A glutamate on one of the target's strands lay at the heart of this site, with several binder side chains gathered around it. The target was a DUF3558 domain-containing protein from Mycobacteroides, possibly a single domain of it, and the binder was a 112-residue nanobody. All structures here were computer models of the pair, and all binding outcomes were predictions drawn from them, not measurements.

Target sequence: MTSLRAACALTLAITCASCGQPDRPEPVASEAPTSALAPLDLGRSDGTTFDPCHAFTPSELRNWGLTPQQVYAVGGVNTGLRGCEWESASNTEIWNLNMFVSNVTVQSMWDKGEKKIAVAGVDAAQHQEPEMCVVTLPAQRSSVSVNLGGDSGRAGIDLCAKAVEIAKGTLPKIPK

Starting nanobody: EVQLVESGGGLVQAGGSLRLSCVASGINFAAHSFAWYRQPPGNERDWVATISGEKKKYADSVKGRFTVSRDNAKNTLYLQMNSLEPEDTATYYCWDRFILIWGQGTLVTVSS

This is the structural model for those sequences.
Amino acid sequence: MTSLRAACALTLAITCASCGQPDRPEPVASEAPTSALAPLDLGRSDGTTFDPCHAFTPSELRNWGLTPQQVYAVGGVNTGLRGCEWESASNTEIWNLNMFVSNVTVQSMWDKGEKKIAVAGVDAAQHQEPEMCVVTLPAQRSSVSVNLGGDSGRAGIDLCAKAVEIAKGTLPKIPK
Amino acid sequence: EVQLVESGGGLVQAGGSLRLSCVASGINFAAHSFAWYRQPPGNERDWVATISGEKKKYADSVKGRFTVSRDNAKNTLYLQMNSLEPEDTATYYCWDRFILIWGQGTLVTVSS
């Protein structure tokens, strides 16, 4: 009995009859895309899909001299800041990494006088304090900051050199 | 809208005191770290003080005279400036160390 498949074909032909009733309005094809150019809200951190808290393996974190366990996570896309902190693994070199996403752009940092540097051929911003160095990378419509902090001169490393090193390892993870 | 707004600047005689305020809006203030900077007339911006949680750090030029503090319930950062000197004349800025934004500044003038 080979007629069973012919009955299924007739059933599919009946489903084609339901496509003849266009009583819903079609989308208007003429709307302007000007809303895609609106400035991002600095009260949010939603201009990139990059997630600093889950971007790295434990092995990558250890290679930078960090413990792989996060100390804490803050925020989400509906806040002006989201990211995670890791601590150095050394008992004698005491520093931490905070990696944050925000809708502040690298261009806006340069406009405010922050230093322009190159990280593996990518233009970035750098801010330095006595016990902090921040390297900020472009990330789609947002930025990612690699923020290293020391404690009372006990960092024992060049914080800006380490921030650049981590920034170099971060660039391949940031969506284009 | 995310903003940092400084106030409390003005003209003061040498030896006097001022308290600067920086009111933050549009952020989770308690979770952020802040700094004060100053820009003397015709000069570059200089770091003054940092507050991160309860840890406070000061530039050598202001240590013992200036105190940074915060009130998380009011979303406000403070700089108490005592024993002011003419060299403290500058526009003072607050800065959010995590999202990397500046306030617009408040001018302090110390006359001799």

Residues are numbered sequentially along each chain, not by an antibody scheme. The glutamate was the target's Glu129, which formed a salt bridge with the binder's Arg97, accepted hydrogen bonds from its Tyr37 and Thr50, and lay against its Trp47. The binder's CDR3 covered a largely hydrophobic surface that included the target's Leu81, Phe100, Met109, Met132 and Val134. In CDR2, Lys55 and Lys57 paired with the target's Asp151 and Glu131, respectively.

The first round made the CDR3 edit I99L, and the modelled interaction grew stronger. Ile99 had packed against the target's Leu81 and Ser102, whereas leucine only brushed those two, Gly80 and Val104. These lighter contacts did not explain the gain. The variant became the running best.

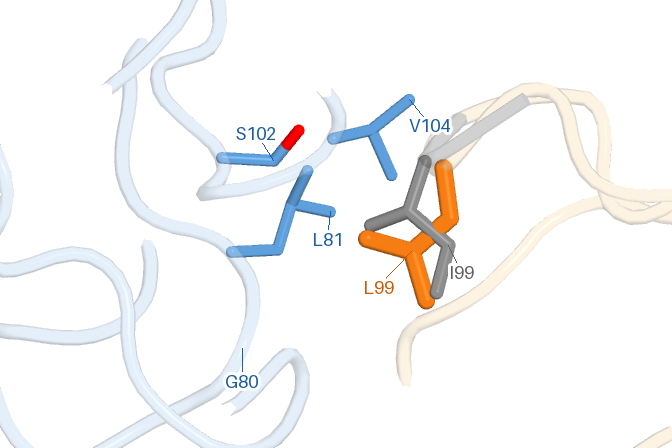
I99L beside the target's Gly80, Leu81, Ser102 and Val104, with the old side chain gray, the new one orange and target residues blue. Dashes in these pictures mark polar contacts in a single prediction; some don't hold up in repeat predictions, and the text doesn't count them.

F98P and I101P, both in CDR3, made the modelled interaction far weaker. Phe98 had rested on the target's Leu81 and Phe100, and Ile101 had grazed its Val104. The variant could not be placed with confidence. Proline restricts the backbone and has no amide hydrogen, so a pair of them may have distorted the loop.

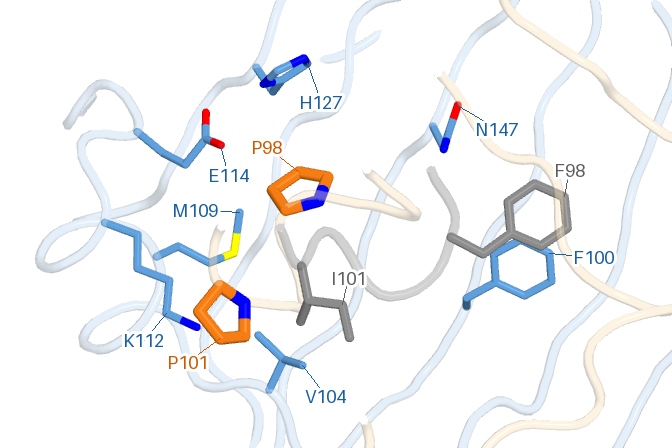
F98P and I101P laid onto the earlier design's pose, with target residues including Phe100, Val104 and Met109.

With N28D and F98N, the modelled interaction became far stronger. Position 28, in CDR1, had no stable target contact before or after, and Asn98 only skimmed the target's Leu81 and Phe100, where phenylalanine had packed. Elsewhere, the binder's Arg45 gained a hydrogen bond to the target's Lys112 backbone and its Ile101 settled onto Val104, while its Lys57 lost a hydrogen bond to the Gly150 backbone. A smaller residue at 98 may have let the binder seat differently, but neither edit was tested alone. Both were carried forward.

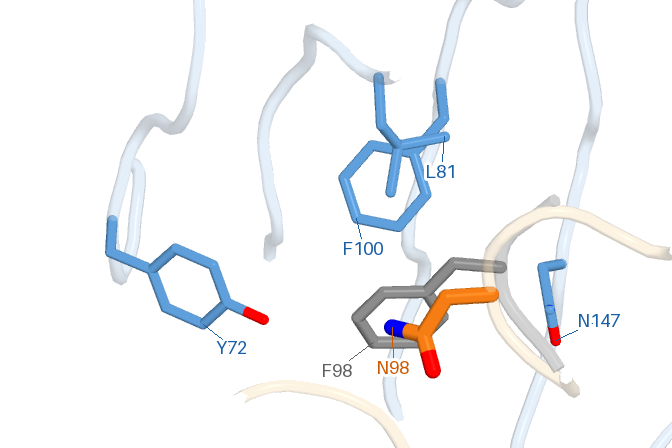
F98N near the target's Tyr72, Leu81, Phe100 and Asn147.

The next round paired A35N with L99E and greatly weakened the modelled interaction. In the running best, Ala35 of CDR1 lightly touched the target's Glu129 and Leu99 packed on its Leu81. Neither replacement held a contact, and the binder adopted a different pose. A carboxylate is a poor partner for leucine, which offered a plausible cause, though Asn35 may also have contributed.

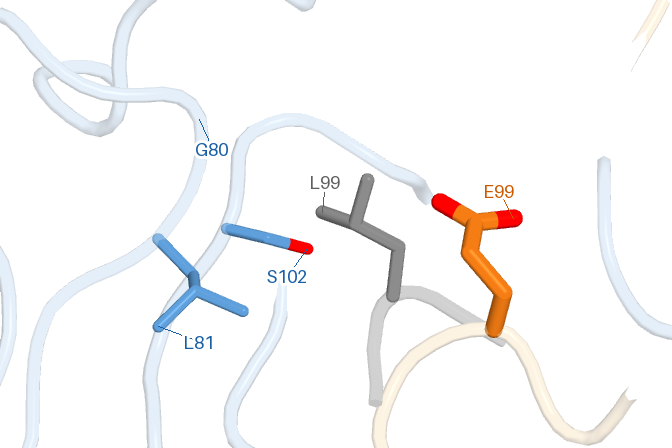
L99E with the target's Gly80, Leu81 and Ser102.

E54D left the modelled interaction essentially unchanged. This CDR2 position made no lasting contact with the target as either acid, so shortening the side chain while keeping its charge had little to disturb. The running best kept Glu54.

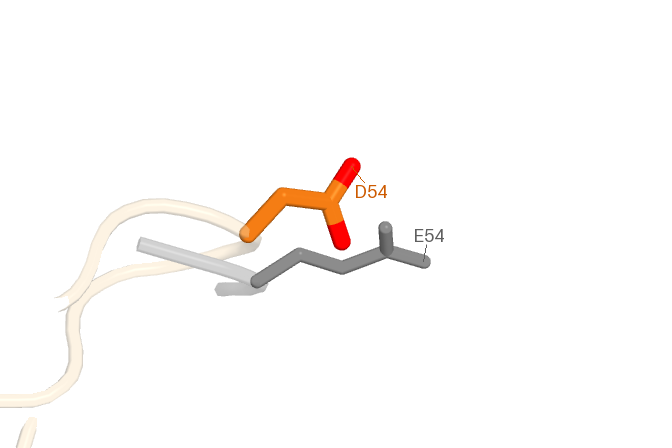
E54D, with no target residue close enough to be drawn.

A much weaker modelled interaction followed L100H and I101L. His100 still lay on the target's Met109 and Val134, as leucine had, but Leu101 only grazed Leu42 and Val104, where isoleucine had packed on the latter. The binder's Arg97 lost its backbone hydrogen bond to the target's Asn147, although Trp95 gained contact with Met132. A polar ring on a hydrophobic patch and looser packing next door were both possible causes.

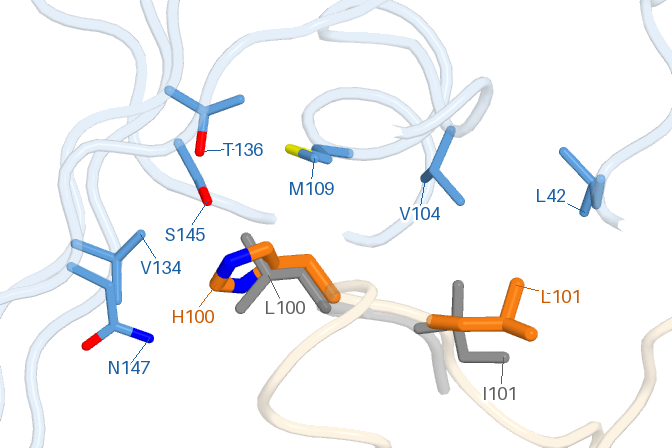
L100H and I101L among target residues including Leu42, Val104, Met109 and Val134.

K56A together with L99I made no appreciable difference to the modelled interaction. Position 56 of CDR2 stayed clear of the target, Ile99 packed on the target's Leu81 just as leucine had, and the binder's Trp95 picked up Met132. The earlier advantage of leucine at 99 therefore seemed to depend on the surrounding sequence. Neither edit was kept.

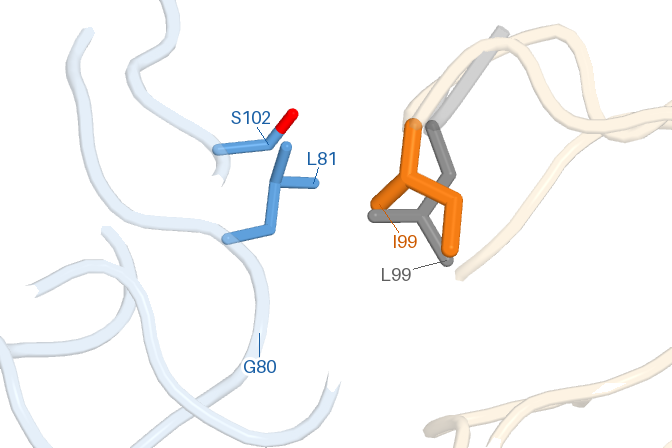
L99I next to the target's Gly80, Leu81 and Ser102.

After R97K and N98R, the modelled interaction was far weaker. Arg97 had lain against the target's Glu129, formed a salt bridge with it and made a backbone hydrogen bond to Asn147. Lysine kept the charge but packed only on Met132, and the binder's Tyr37 stopped packing on Glu129 too. Arg98 did rest more fully on the target's Leu81 and Phe100 than asparagine had. Arginine's flat, branched head probably suited the glutamate better than lysine's single amine, though bulk at 98 could have shared the blame.

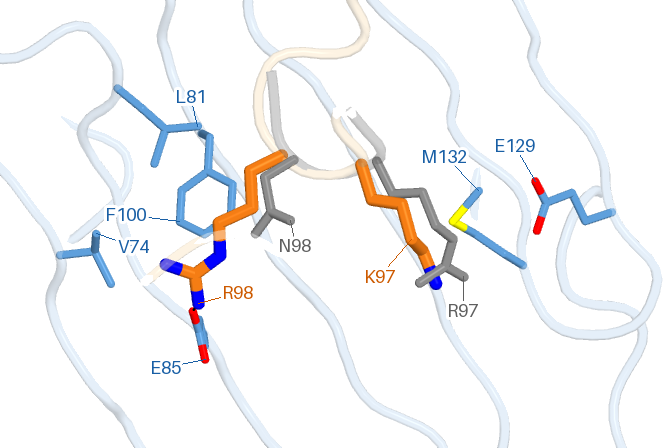
R97K and N98R with target residues including Leu81, Phe100, Glu129 and Met132.

T50Y with L100M weakened the modelled interaction sharply. Thr50, in CDR2, had hydrogen-bonded to the target's Glu129, while the much larger tyrosine found no steady partner. Met100 preserved the packing on the target's Met109 and Val134, and the binder's Trp95 gained Met132 as the pose shifted. The missing hydrogen bond was the clearest loss, but the edits were not separated.

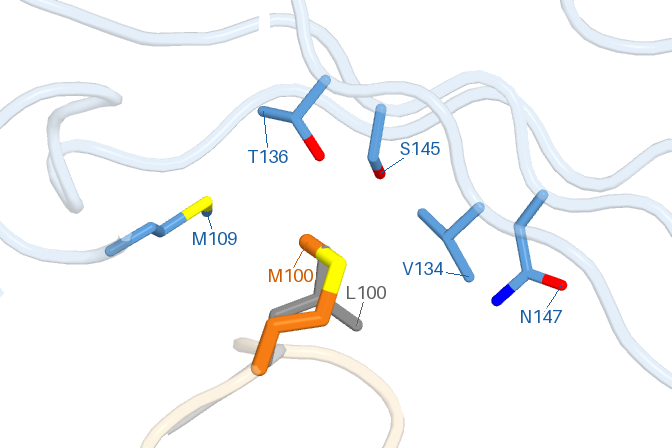
L100M facing the target's Met109, Val134, Thr136, Ser145 and Asn147.

The single edit W95T gave a weaker modelled interaction. Trp95 of CDR3 had packed against the target's His127, but threonine held no contact, and the binder took up another pose. The broad indole ring likely filled space that a short, polar side chain could not.

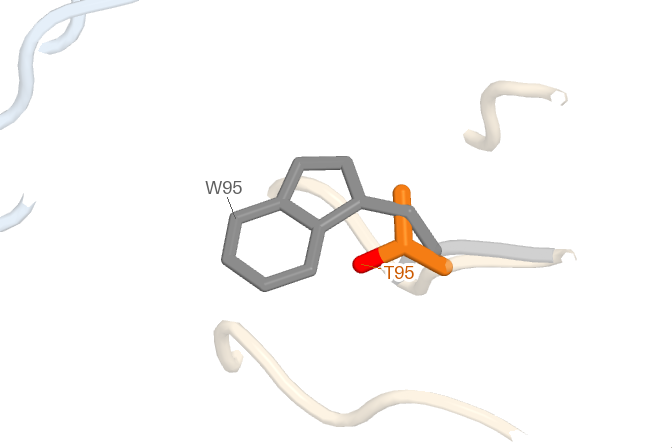
W95T, with the old binder laid onto the new pose and no target residue near enough to be drawn.

The CDR2 edits S52K and K57L strengthened the modelled interaction. Ser52 had had no regular partner, whereas lysine reached far enough to brush the target's Asn96, Gly149 and Gly150. Leu57 replaced the salt bridge to the target's Glu131 with packing against the same residue. Exposed salt bridges often contribute little, which may explain why this one could be spared. Either edit might have supplied the gain, and both entered the running best.

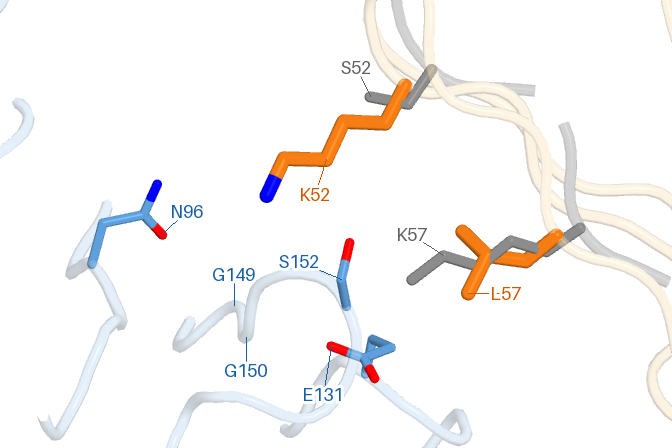
S52K and K57L with the target's Asn96, Glu131, Gly149, Gly150 and Ser152.

When A35V and K55W were introduced, the modelled interaction weakened. Val35 touched the target's Glu129 as lightly as alanine had. Trp55 lay against the target's Asp151 and Ser152, replacing the lysine's salt bridge to Asp151. The binder's Trp47 lost its packing on Glu129, while Trp95 gained Met132. Crowding near the glutamate or a bulky ring on a polar loop could each have been responsible.

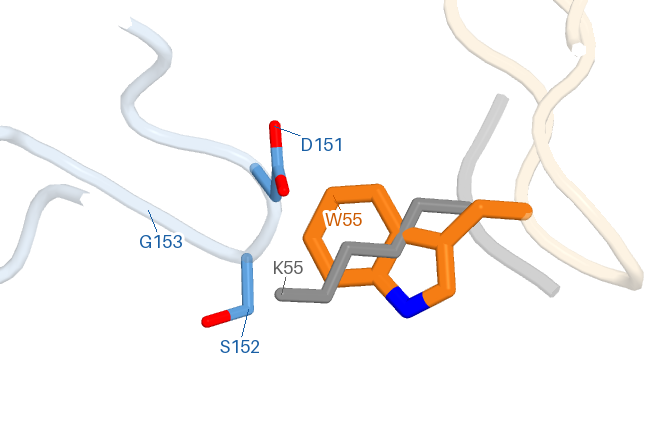
K55W alongside the target's Asp151, Ser152 and Gly153.

L100Y alone made the modelled interaction much weaker. Tyrosine kept the target's Met109 but left Val134, reaching Glu114 and His127 and making a backbone hydrogen bond with Lys112. The pose shifted, and the binder's Ala31, Asn98 and Leu99 gained packing on the target's Val74, Leu81 and Val104, respectively. However, its Tyr37 lost both packing and a hydrogen bond with His127, and its Arg45 lost the bond to Lys112. The ring seemed too large for leucine's place, adding contacts at the expense of more useful framework ones.

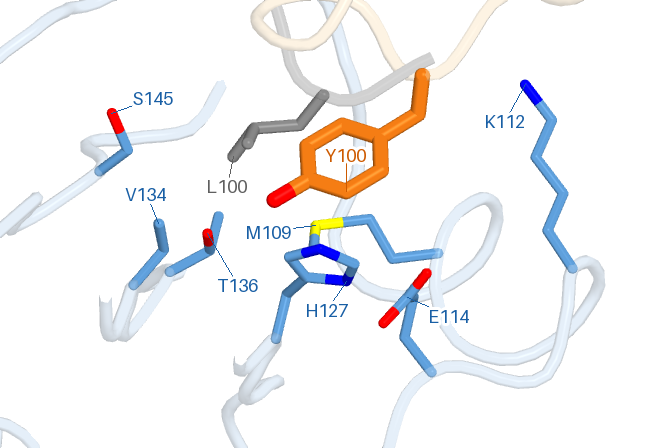
L100Y with target residues including Met109, Lys112, Glu114, His127 and Val134.

The modelled interaction also fell steeply with L99F and L100G. Phe99 moved from the target's Leu81 to its Phe100 and Val104. Gly100 made a backbone hydrogen bond with the target's His127 but had no side chain to cover Met109 and Val134. In the shifted pose, the binder's Asn98 packed on Leu81, while its Tyr37 lost packing on His127, Arg45 its bond to Lys112 and Lys55 its salt bridge. Uncovering the hydrophobic patch probably hurt, whatever the phenylalanine contributed.

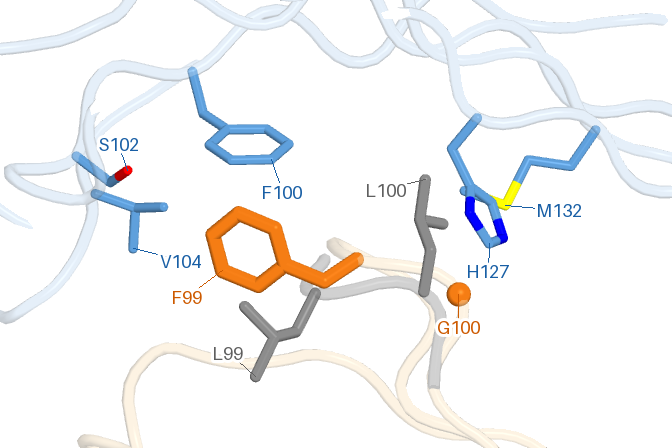
L99F and L100G, with the old binder laid onto the new pose, near the target's Phe100, Ser102, Val104, His127 and Met132.

Combining K52R with L99I produced a far weaker modelled interaction. Arg52 grazed the target's Gly150 and Asp151, giving up lysine's light contacts with Asn96 and Gly149. Ile99 still packed on the target's Leu81, but the binder's Ile101 came off Val104. Isoleucine at 99 had been tolerated alongside K56A, which cast some suspicion on the arginine, yet such small contact changes did not account for so large a loss.

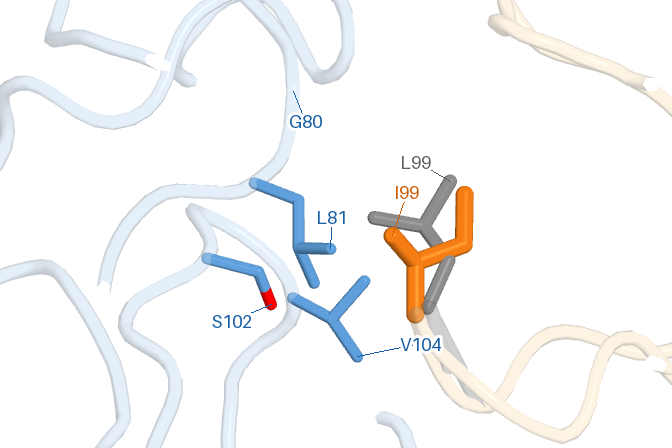
L99I near the target's Gly80, Leu81, Ser102 and Val104.

With K55H, the modelled interaction held about level. Histidine gave up the salt bridge to the target's Asp151 and only skimmed Glu131 and Ser152, while the binder's Leu99 gained packing on Val104. The bridge thus appeared dispensable, and its loss alone was unlikely to explain the result of A35V with K55W. Lys55 stayed in the running best.

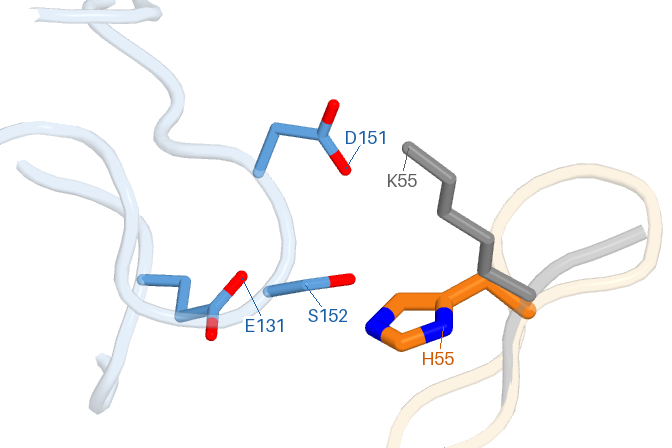
K55H beside the target's Glu131, Asp151 and Ser152.

L57T and L100Y together left the modelled interaction far weaker. Thr57 packed on the target's Glu131 as leucine had, and Tyr100 again traded Val134 for Glu114, His127 and Lys112 in a shifted pose. The binder's Lys52 gained a hydrogen bond to the target's Asn96, and Asn98 and Leu99 packed more closely. Against that, its Tyr37 lost packing on His127, and Arg45 and Arg97 lost their bonds to Lys112 and Asn147. Since L100Y had caused a large loss by itself, it was the likely cause here.

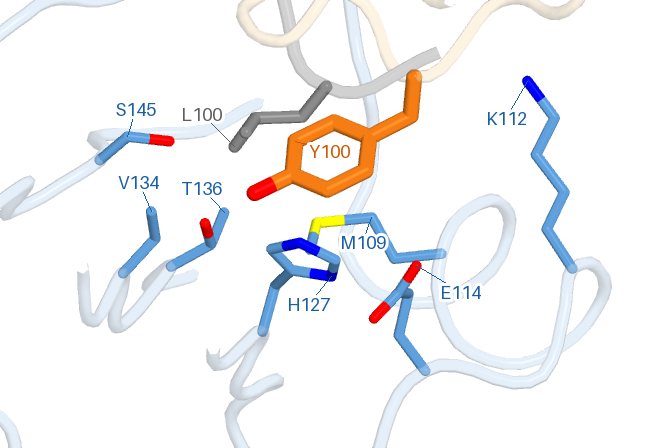
L100Y amid target residues including Met109, Lys112, Glu114, His127 and Val134.

The best design overall carried N28D, S52K, K57L, F98N and I99L. Its modelled interaction was far stronger than the starting nanobody's, and its interface was predicted with confidence.

Final nanobody: EVQLVESGGGLVQAGGSLRLSCVASGIDFAAHSFAWYRQPPGNERDWVATIKGEKKLYADSVKGRFTVSRDNAKNTLYLQMNSLEPEDTATYYCWDRNLLIWGQGTLVTVSS

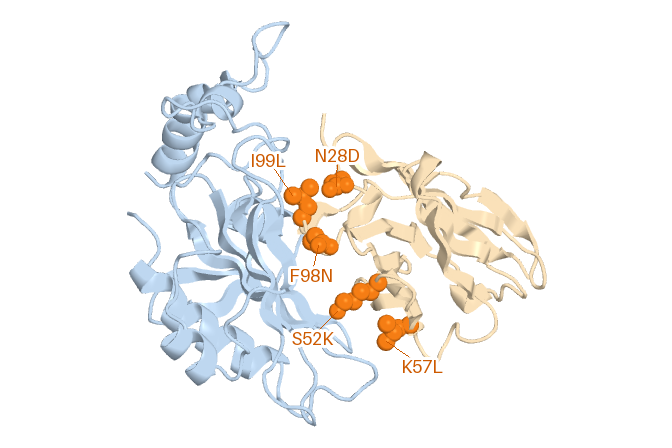
The whole final complex, with the target pale blue, the binder pale orange and the side chains that differ from the start as orange spheres.

The predictions favored a binder that kept the target's Glu129 surrounded by Arg97, Thr50, Tyr37 and Trp47, with a small alanine nearby at 35. They also favored the aromatic Trp95 and Tyr37 against the target's His127, and framework contacts from Arg45 and Trp102 at its Lys112. The hydrophobic surface was best served by medium aliphatic side chains: Leu100 on the target's Met109 and Val134, Leu99 on Leu81 and Ile101 on Val104. Asparagine at 98 with aspartate at 28, and lysine at 52 with leucine at 57, were favored as pairs. Positions 54 and 56 looked permissive, and the CDR2 salt bridges looked optional.

The clearest things to avoid were tyrosine at 100 and a small residue such as threonine at 95, each predicted to weaken binding on its own. Evidence from paired edits also argued against other replacements for Leu100, prolines in CDR3, an acid at 99, lysine at 97, arginine at 52 and bulk at 50. Throughout, the models favored preserving the contacts around the target's His127 and Glu129 over adding new ones that displaced the binder.